Target, an SRPBCC family protein from Bacteroidota: MIIQKEIIVNKNVADSWKLLGPGFADIYLWASSVNHTEPKGEGFNGATCSERGCETAMGAIKEKILQYSETEHLVKFDIYQGLPAMVKKAIHTWQVTSVGNDKSKFVLNADIQFGGFMGMMMQPMMKIMMSKMFKTMTEDFKYYVEYGKPSESKLKAIKK

Starting design, a 69-residue minibinder: DLFDAYIELLRNSPDAEKFRPVIQVAKRLLQYLEDEGDDDEETRFAYRNFKRMVEAMEAVVKAAEEAAQ

The two are predicted to dock like this:
Amino acid sequence: MIIQKEIIVNKNVADSWKLLGPGFADIYLWASSVNHTEPKGEGFNGATCSERGCETAMGAIKEKILQYSETEHLVKFDIYQGLPAMVKKAIHTWQVTSVGNDKSKFVLNADIQFGGFMGMMMQPMMKIMMSKMFKTMTEDFKYYVEYGKPSESKLKAIKK
Amino acid sequence: DLFDAYIELLRNSPDAEKFRPVIQVAKRLLQYLEDEGDDDEETRFAYRNFKRMVEAMEAVVKAAEEAAQ
């Protein structure tokens, strides 16, 4: 299944990219669903790391950068560890693009494949639930880029 | 209906207890979304239906785990 969320950020693409790419290991500072992040591995194409270990509301995962482009302002990464066995694939593509002088668009694309008959039957419900979580993540990104501090949703998640 | 057929299929699965990790993730996701406190009525309806499904699945898995000892 594919989940795509987008949001307009009232900052230029360079400001948004700073959080998305250079700030790849700083996701725990702004994302409500991510409690802790540790970068690992040698970076490439301008990235400061090649992997990101995350402690999330769903559990601990490990992610590997598949593609990093400063010119396209794009990061593609694979969640290769920490998913339930019936999740066969979880690939994210996150990108910011310019939509005017002082505006950008953040696009979150998640390609998540469930395996087995039981996994495939769970997809419609899981898509609804995960879509809400990813929508919140785009809102958290926008807020942090625009205001330089965590959103109210993130602050609630920290205090919990 | 479709929900009952789904639960029956899980009940007849020889490896039903192997779904415990997926149930744990679903429970964490539900808890996260409930704690977020979004007041969207369609979202609340979806949470209730998903919760019922997860609880029914967990009952089946628990029975399978007890049978396997």

The target site is rich in methionine, which is flexible and nonpolar. A helical stretch presents F117, M118, M121, M122, M125, M126, M129 and M133, while loops add M58, P84 and M86. Target K132 and K160 supply positive charge. All structures here are computer models, and the effects on binding are calculated from them, not measured.

The starting design is the current lead until a variant outranks it. Every swap is made in the binder, and each trial is built on and compared with the current lead.

## Trial 1: L29F/Y32R

In helix 2, binder L29 touches target M58, M126 and M129, and binder Y32 touches target S32, S33, A57 and M133. What does L29F/Y32R do?

Prediction: The pair ranks lower, with no reliable placement on the target. Added bulk or charge may be responsible, but the two cannot be separated.

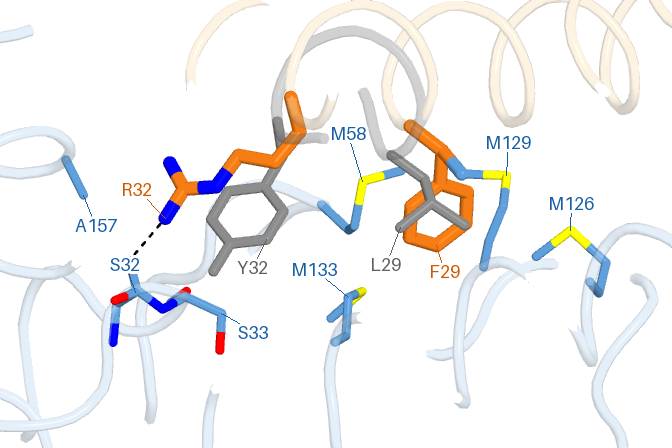
L29F/Y32R near target M58, M126, M129 and M133, with old side chains gray, new ones orange and target residues blue. Dashes in these pictures mark polar contacts in a single prediction; a bond that most other predictions lack is treated as absent in the text.

## Trial 2: R28T

Binder R28, in helix 2, rests against target M58. How does R28T fare?

Prediction: The calculation disfavors it and leaves the binding arrangement uncertain. Threonine branches at its beta carbon, next to the backbone, which may suit this helical position poorly.

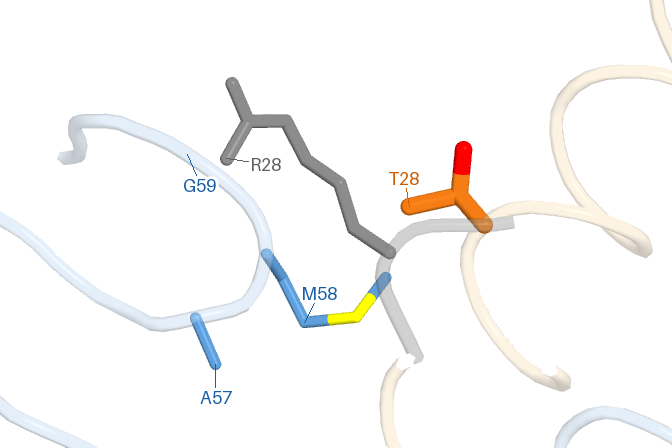
R28T beside target A57, M58 and G59.

## Trial 3: P21L

Binder P21, in helix 2, only grazes target P84. What follows from P21L?

Prediction: Predicted binding is reduced. No dependable complex emerges, so contacts cannot explain why.

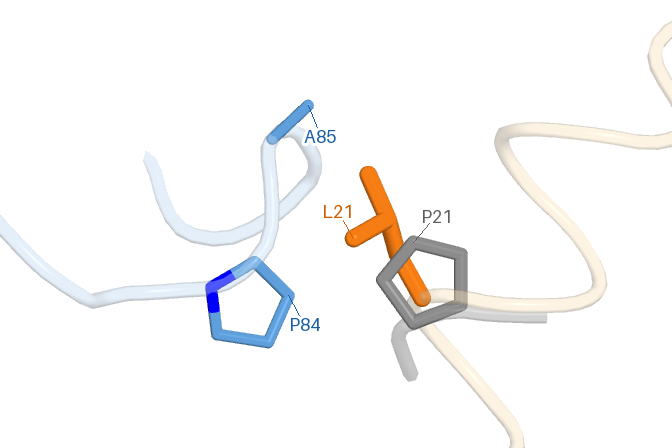
P21L near target P84 and A85, with the variant overlaid on the earlier pose.

## Trial 4: A46F

Binder A46, in helix 3, lightly brushes target M125, I128 and M129. What is the effect of A46F?

Prediction: It is computed to be unfavorable, and the binder cannot be placed with confidence. The ring may need more room than is available.

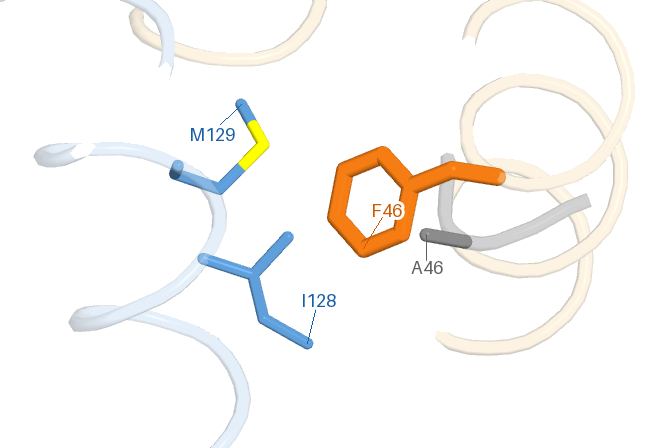
A46F beside target I128 and M129.

## Trial 5: L29A/Y32F

Binder L29 still meets target M58, M126 and M129, and binder Y32 meets target S32, S33, A57 and M133. How does L29A/Y32F compare?

Prediction: It ranks far higher and becomes the current lead. The binder shifts, setting A29 against target M125 and M129, and F32 against target M129, K132 and M133. Binder E36 gives up its hydrogen bond to target T136. A smaller side chain and a ring without a hydroxyl may together seat the helix better among the methionines, though neither swap can be credited alone.

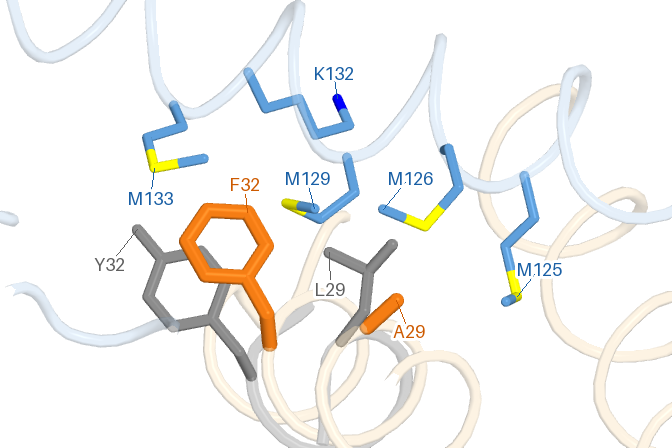
L29A/Y32F near target M125, M129, K132 and M133, with the old binder overlaid on the new pose.

## Trial 6: R28L

Binder R28 remains against target M58. What happens with R28L?

Prediction: Predicted binding is essentially unchanged, and the current lead stays. Leucine also reaches target M58, suggesting that nonpolar contact matters more here than charge.

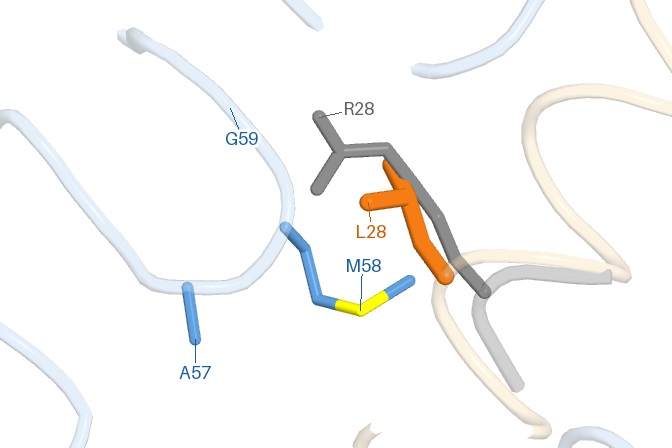
R28L beside target A57, M58 and G59.

## Trial 7: F19Q

Binder F19, in helix 2, lies against target F117 and M118. Where does F19Q rank?

Prediction: It ranks lower. Glutamine keeps target M118 but loses F117, as does binder L10. A polar amide probably matches this greasy patch less well than a ring.

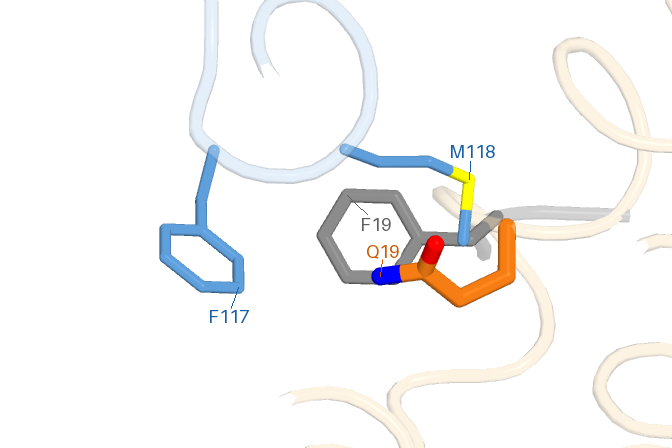
F19Q beside target F117 and M118.

## Trial 8: L10I

Binder L10, in helix 1, also contacts target F117 and M118. What does L10I do?

Prediction: It ranks about the same and is not kept. Isoleucine touches target M121 instead, perhaps an even trade of nonpolar contacts.

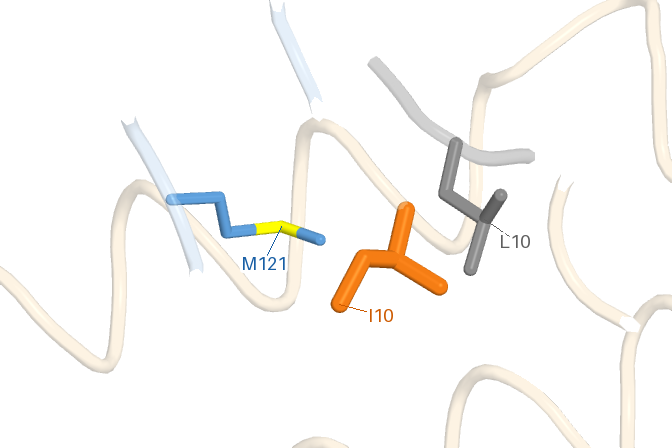
L10I near target M121, with the old binder overlaid on the new pose.

## Trial 9: A5E

Binder A5, in helix 1, makes no lasting contact with the target. How does A5E fare?

Prediction: The swap is favored by the calculation and joins the current lead. E5 also lacks a steady partner. Elsewhere, binder L10, E42 and A46 gain target M121, I128 and M125 respectively, while other contacts lapse. These indirect changes leave the cause unclear.

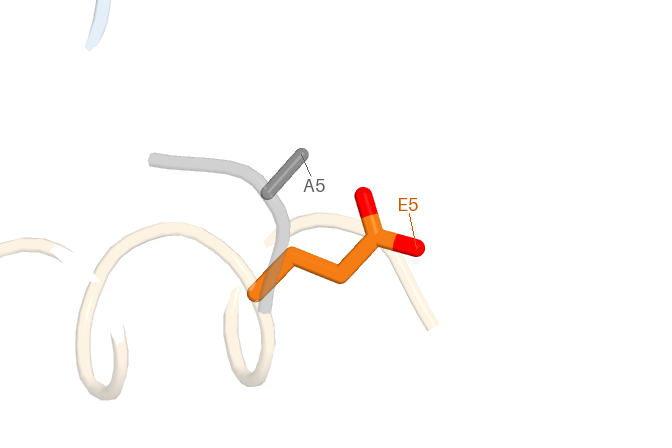
A5E, with no target residue near enough to draw.

## Trial 10: F19M/V25I

In helix 2, binder F19 now touches target M118, and binder V25 sits among target P84, M86 and M126. What comes of F19M/V25I?

Prediction: The variant is predicted to bind more weakly. Binder M19 retains target M118, while I25 keeps target P84 and M126 but loses M86. Either the missing ring or the enlarged side chain at 25 could be the cause.

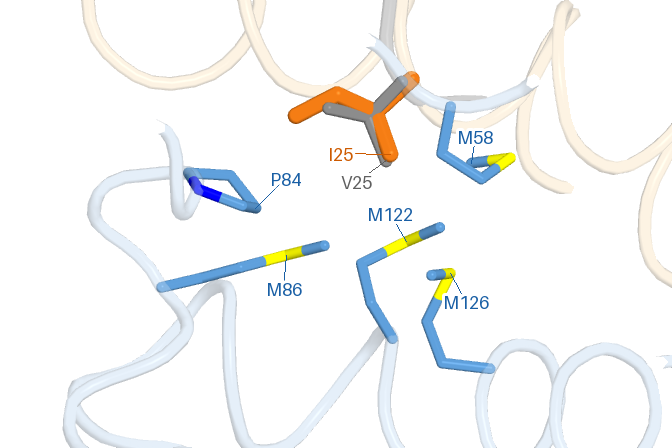
V25I among target P84, M86 and M126.

## Trial 11: V25A/L33I

Binder V25 contacts target P84, M86 and M126, and binder L33, farther along helix 2, contacts target M129. What about V25A/L33I?

Prediction: Predicted binding is greatly reduced. Binder A25 loses target M126, I33 adds target K132, and binder A29 and F32 both lose target M129. Alanine may underfill its space, or isoleucine may disturb the helix.

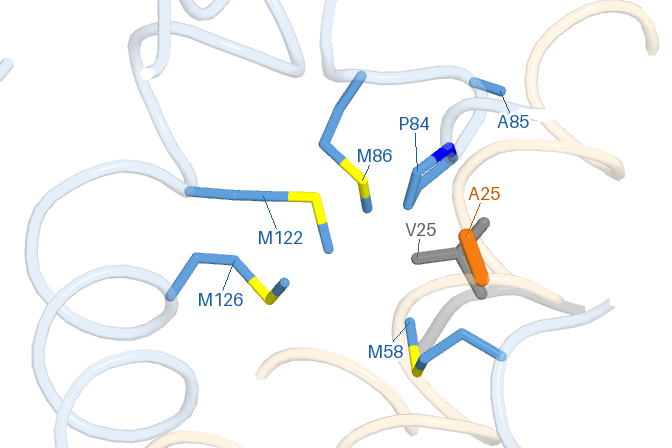
V25A among target P84, M86 and M126.

## Trial 12: R28I

Binder R28 leans on target M58. How does R28I compare?

Prediction: It is strongly disfavored by the calculation. Isoleucine still touches target M58, so that contact does not explain the drop. With leucine tolerated and threonine disfavored, beta branching is a plausible cause.

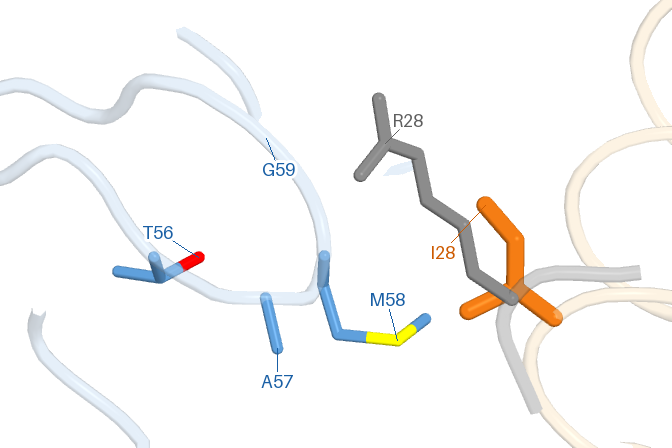
R28I beside target T56, A57, M58 and G59.

## Trial 13: Y6V

Binder Y6, in helix 1, lies against target F117 and M121. What is the effect of Y6V?

Prediction: The variant ranks far lower. Valine keeps only target M121, which binder M53 loses. It is probably too short to cover the surface that the ring spans.

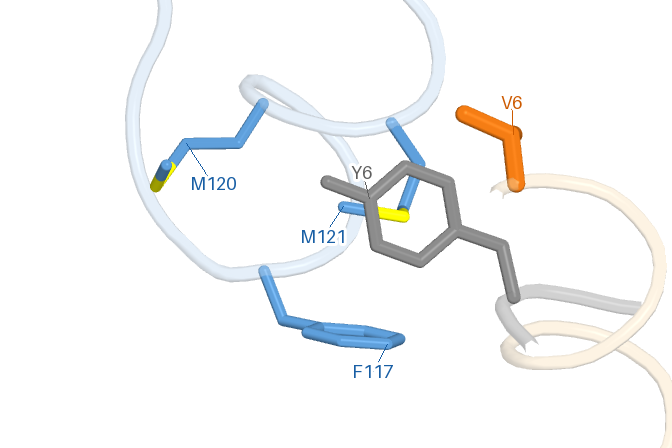
Y6V near target F117, M120 and M121.

## Trial 14: A29Y

Binder A29 touches target M129. What happens with A29Y?

Prediction: The swap is computed to be highly unfavorable, and no trustworthy arrangement is found. Together with the phenylalanine and alanine variants, this suggests that position 29 has little room.

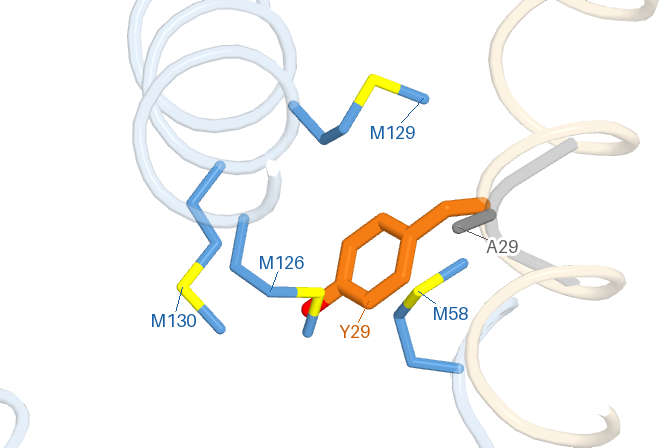
A29Y near target M58, M126, M129 and M130.

## Trial 15: M57I

Binder M57, in helix 3, just skims target M118. How does M57I fare?

Prediction: The design is predicted to bind much more weakly. Isoleucine contacts target M118 and M121, but binder L10, E42 and A46 lose the contacts gained in trial 9. The stiffer, branched side chain may alter how the helices sit.

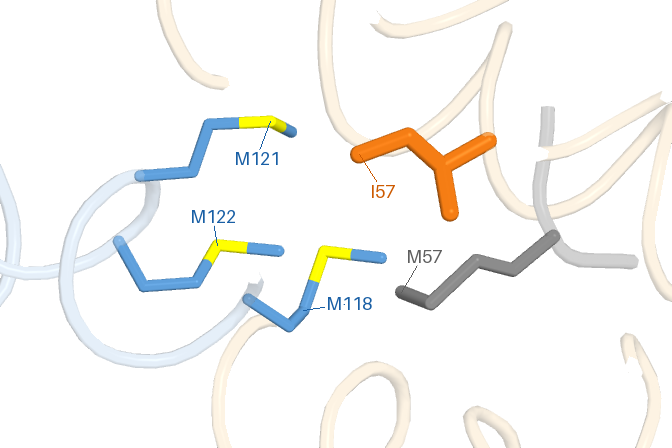
M57I near target M118, M121 and M122.

## Trial 16: A59P

Binder A59, in helix 3, has no consistent target partner. What does A59P do?

Prediction: Predicted binding is improved, and this variant becomes the current lead. P59 has no consistent partner either. Binder Y6 trades target M121 for M118, while binder L9 and L10 lose contacts. Proline often bends a helix, but the contacts do not account for the gain.

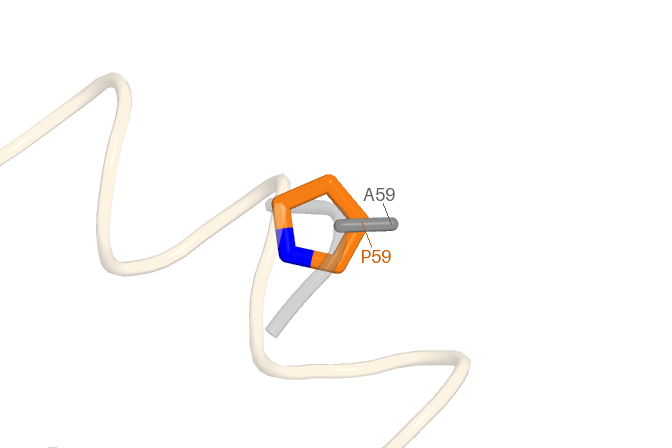
A59P, with no target residue close enough to show.

## Trial 17: A64D

Binder A64, late in helix 3, makes no regular contact with the target. Where does A64D rank?

Prediction: It ranks lower. D64 gains no steady contact, while binder A29 loses target M129 and binder M57 loses target M118. Aspartate's low helix preference may contribute.

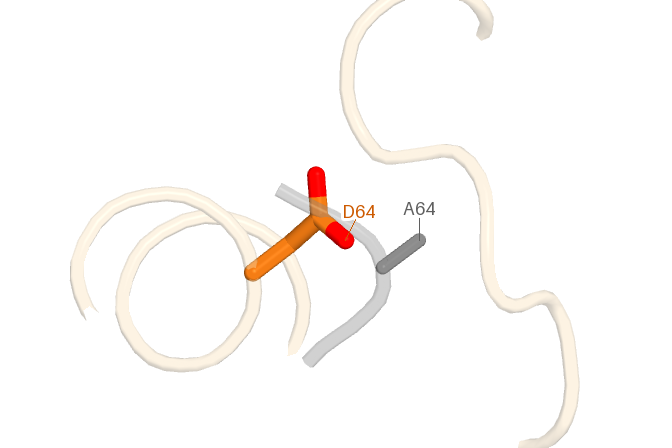
A64D, with no target residue within drawing range.

## The final design

The best design comes from trial 16. It carries A5E/L29A/Y32F/A59P and ranks far higher than the start, with a confidently predicted interface.

Final sequence: DLFDEYIELLRNSPDAEKFRPVIQVAKRALQFLEDEGDDDEETRFAYRNFKRMVEAMEPVVKAAEEAAQ

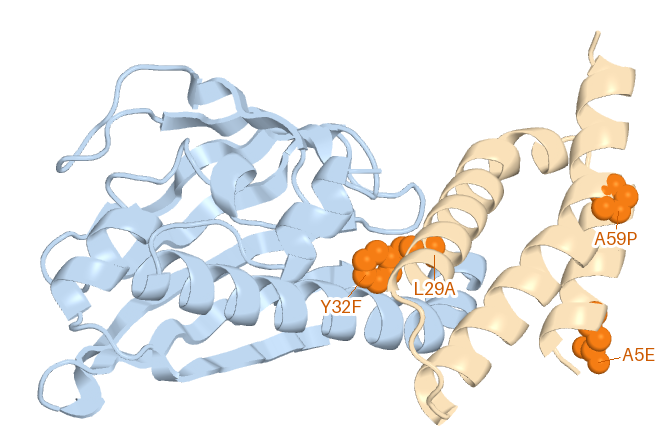
The final complex, with the target pale blue, the binder pale orange and side chains that differ from the start as orange spheres.

## What this target wants

The predictions favor a nonpolar binder face fitted closely to the methionines. Aromatic Y6 and F19 cover the target's F117 and M118 patch. V22 and V25 meet the target loop around M86, with valine preferred at 25 in the paired swaps tried. Small A29 together with aromatic F32 suits target M129, and either arginine or leucine at 28 serves target M58.

In the final model, binder A46, F50 and M53 gather around target M125. Binder D38 and D40 form salt bridges with target K132, which also hydrogen-bonds to binder T43, and binder D35 pairs with target K160. No swap tests these polar contacts.

The predictions disfavor large rings at binder positions 29 and 46, beta branching at 6, 28 and 57, and glutamine at 19. Positions away from the interface need individual testing: the calculation favors E5 and P59 but disfavors D64.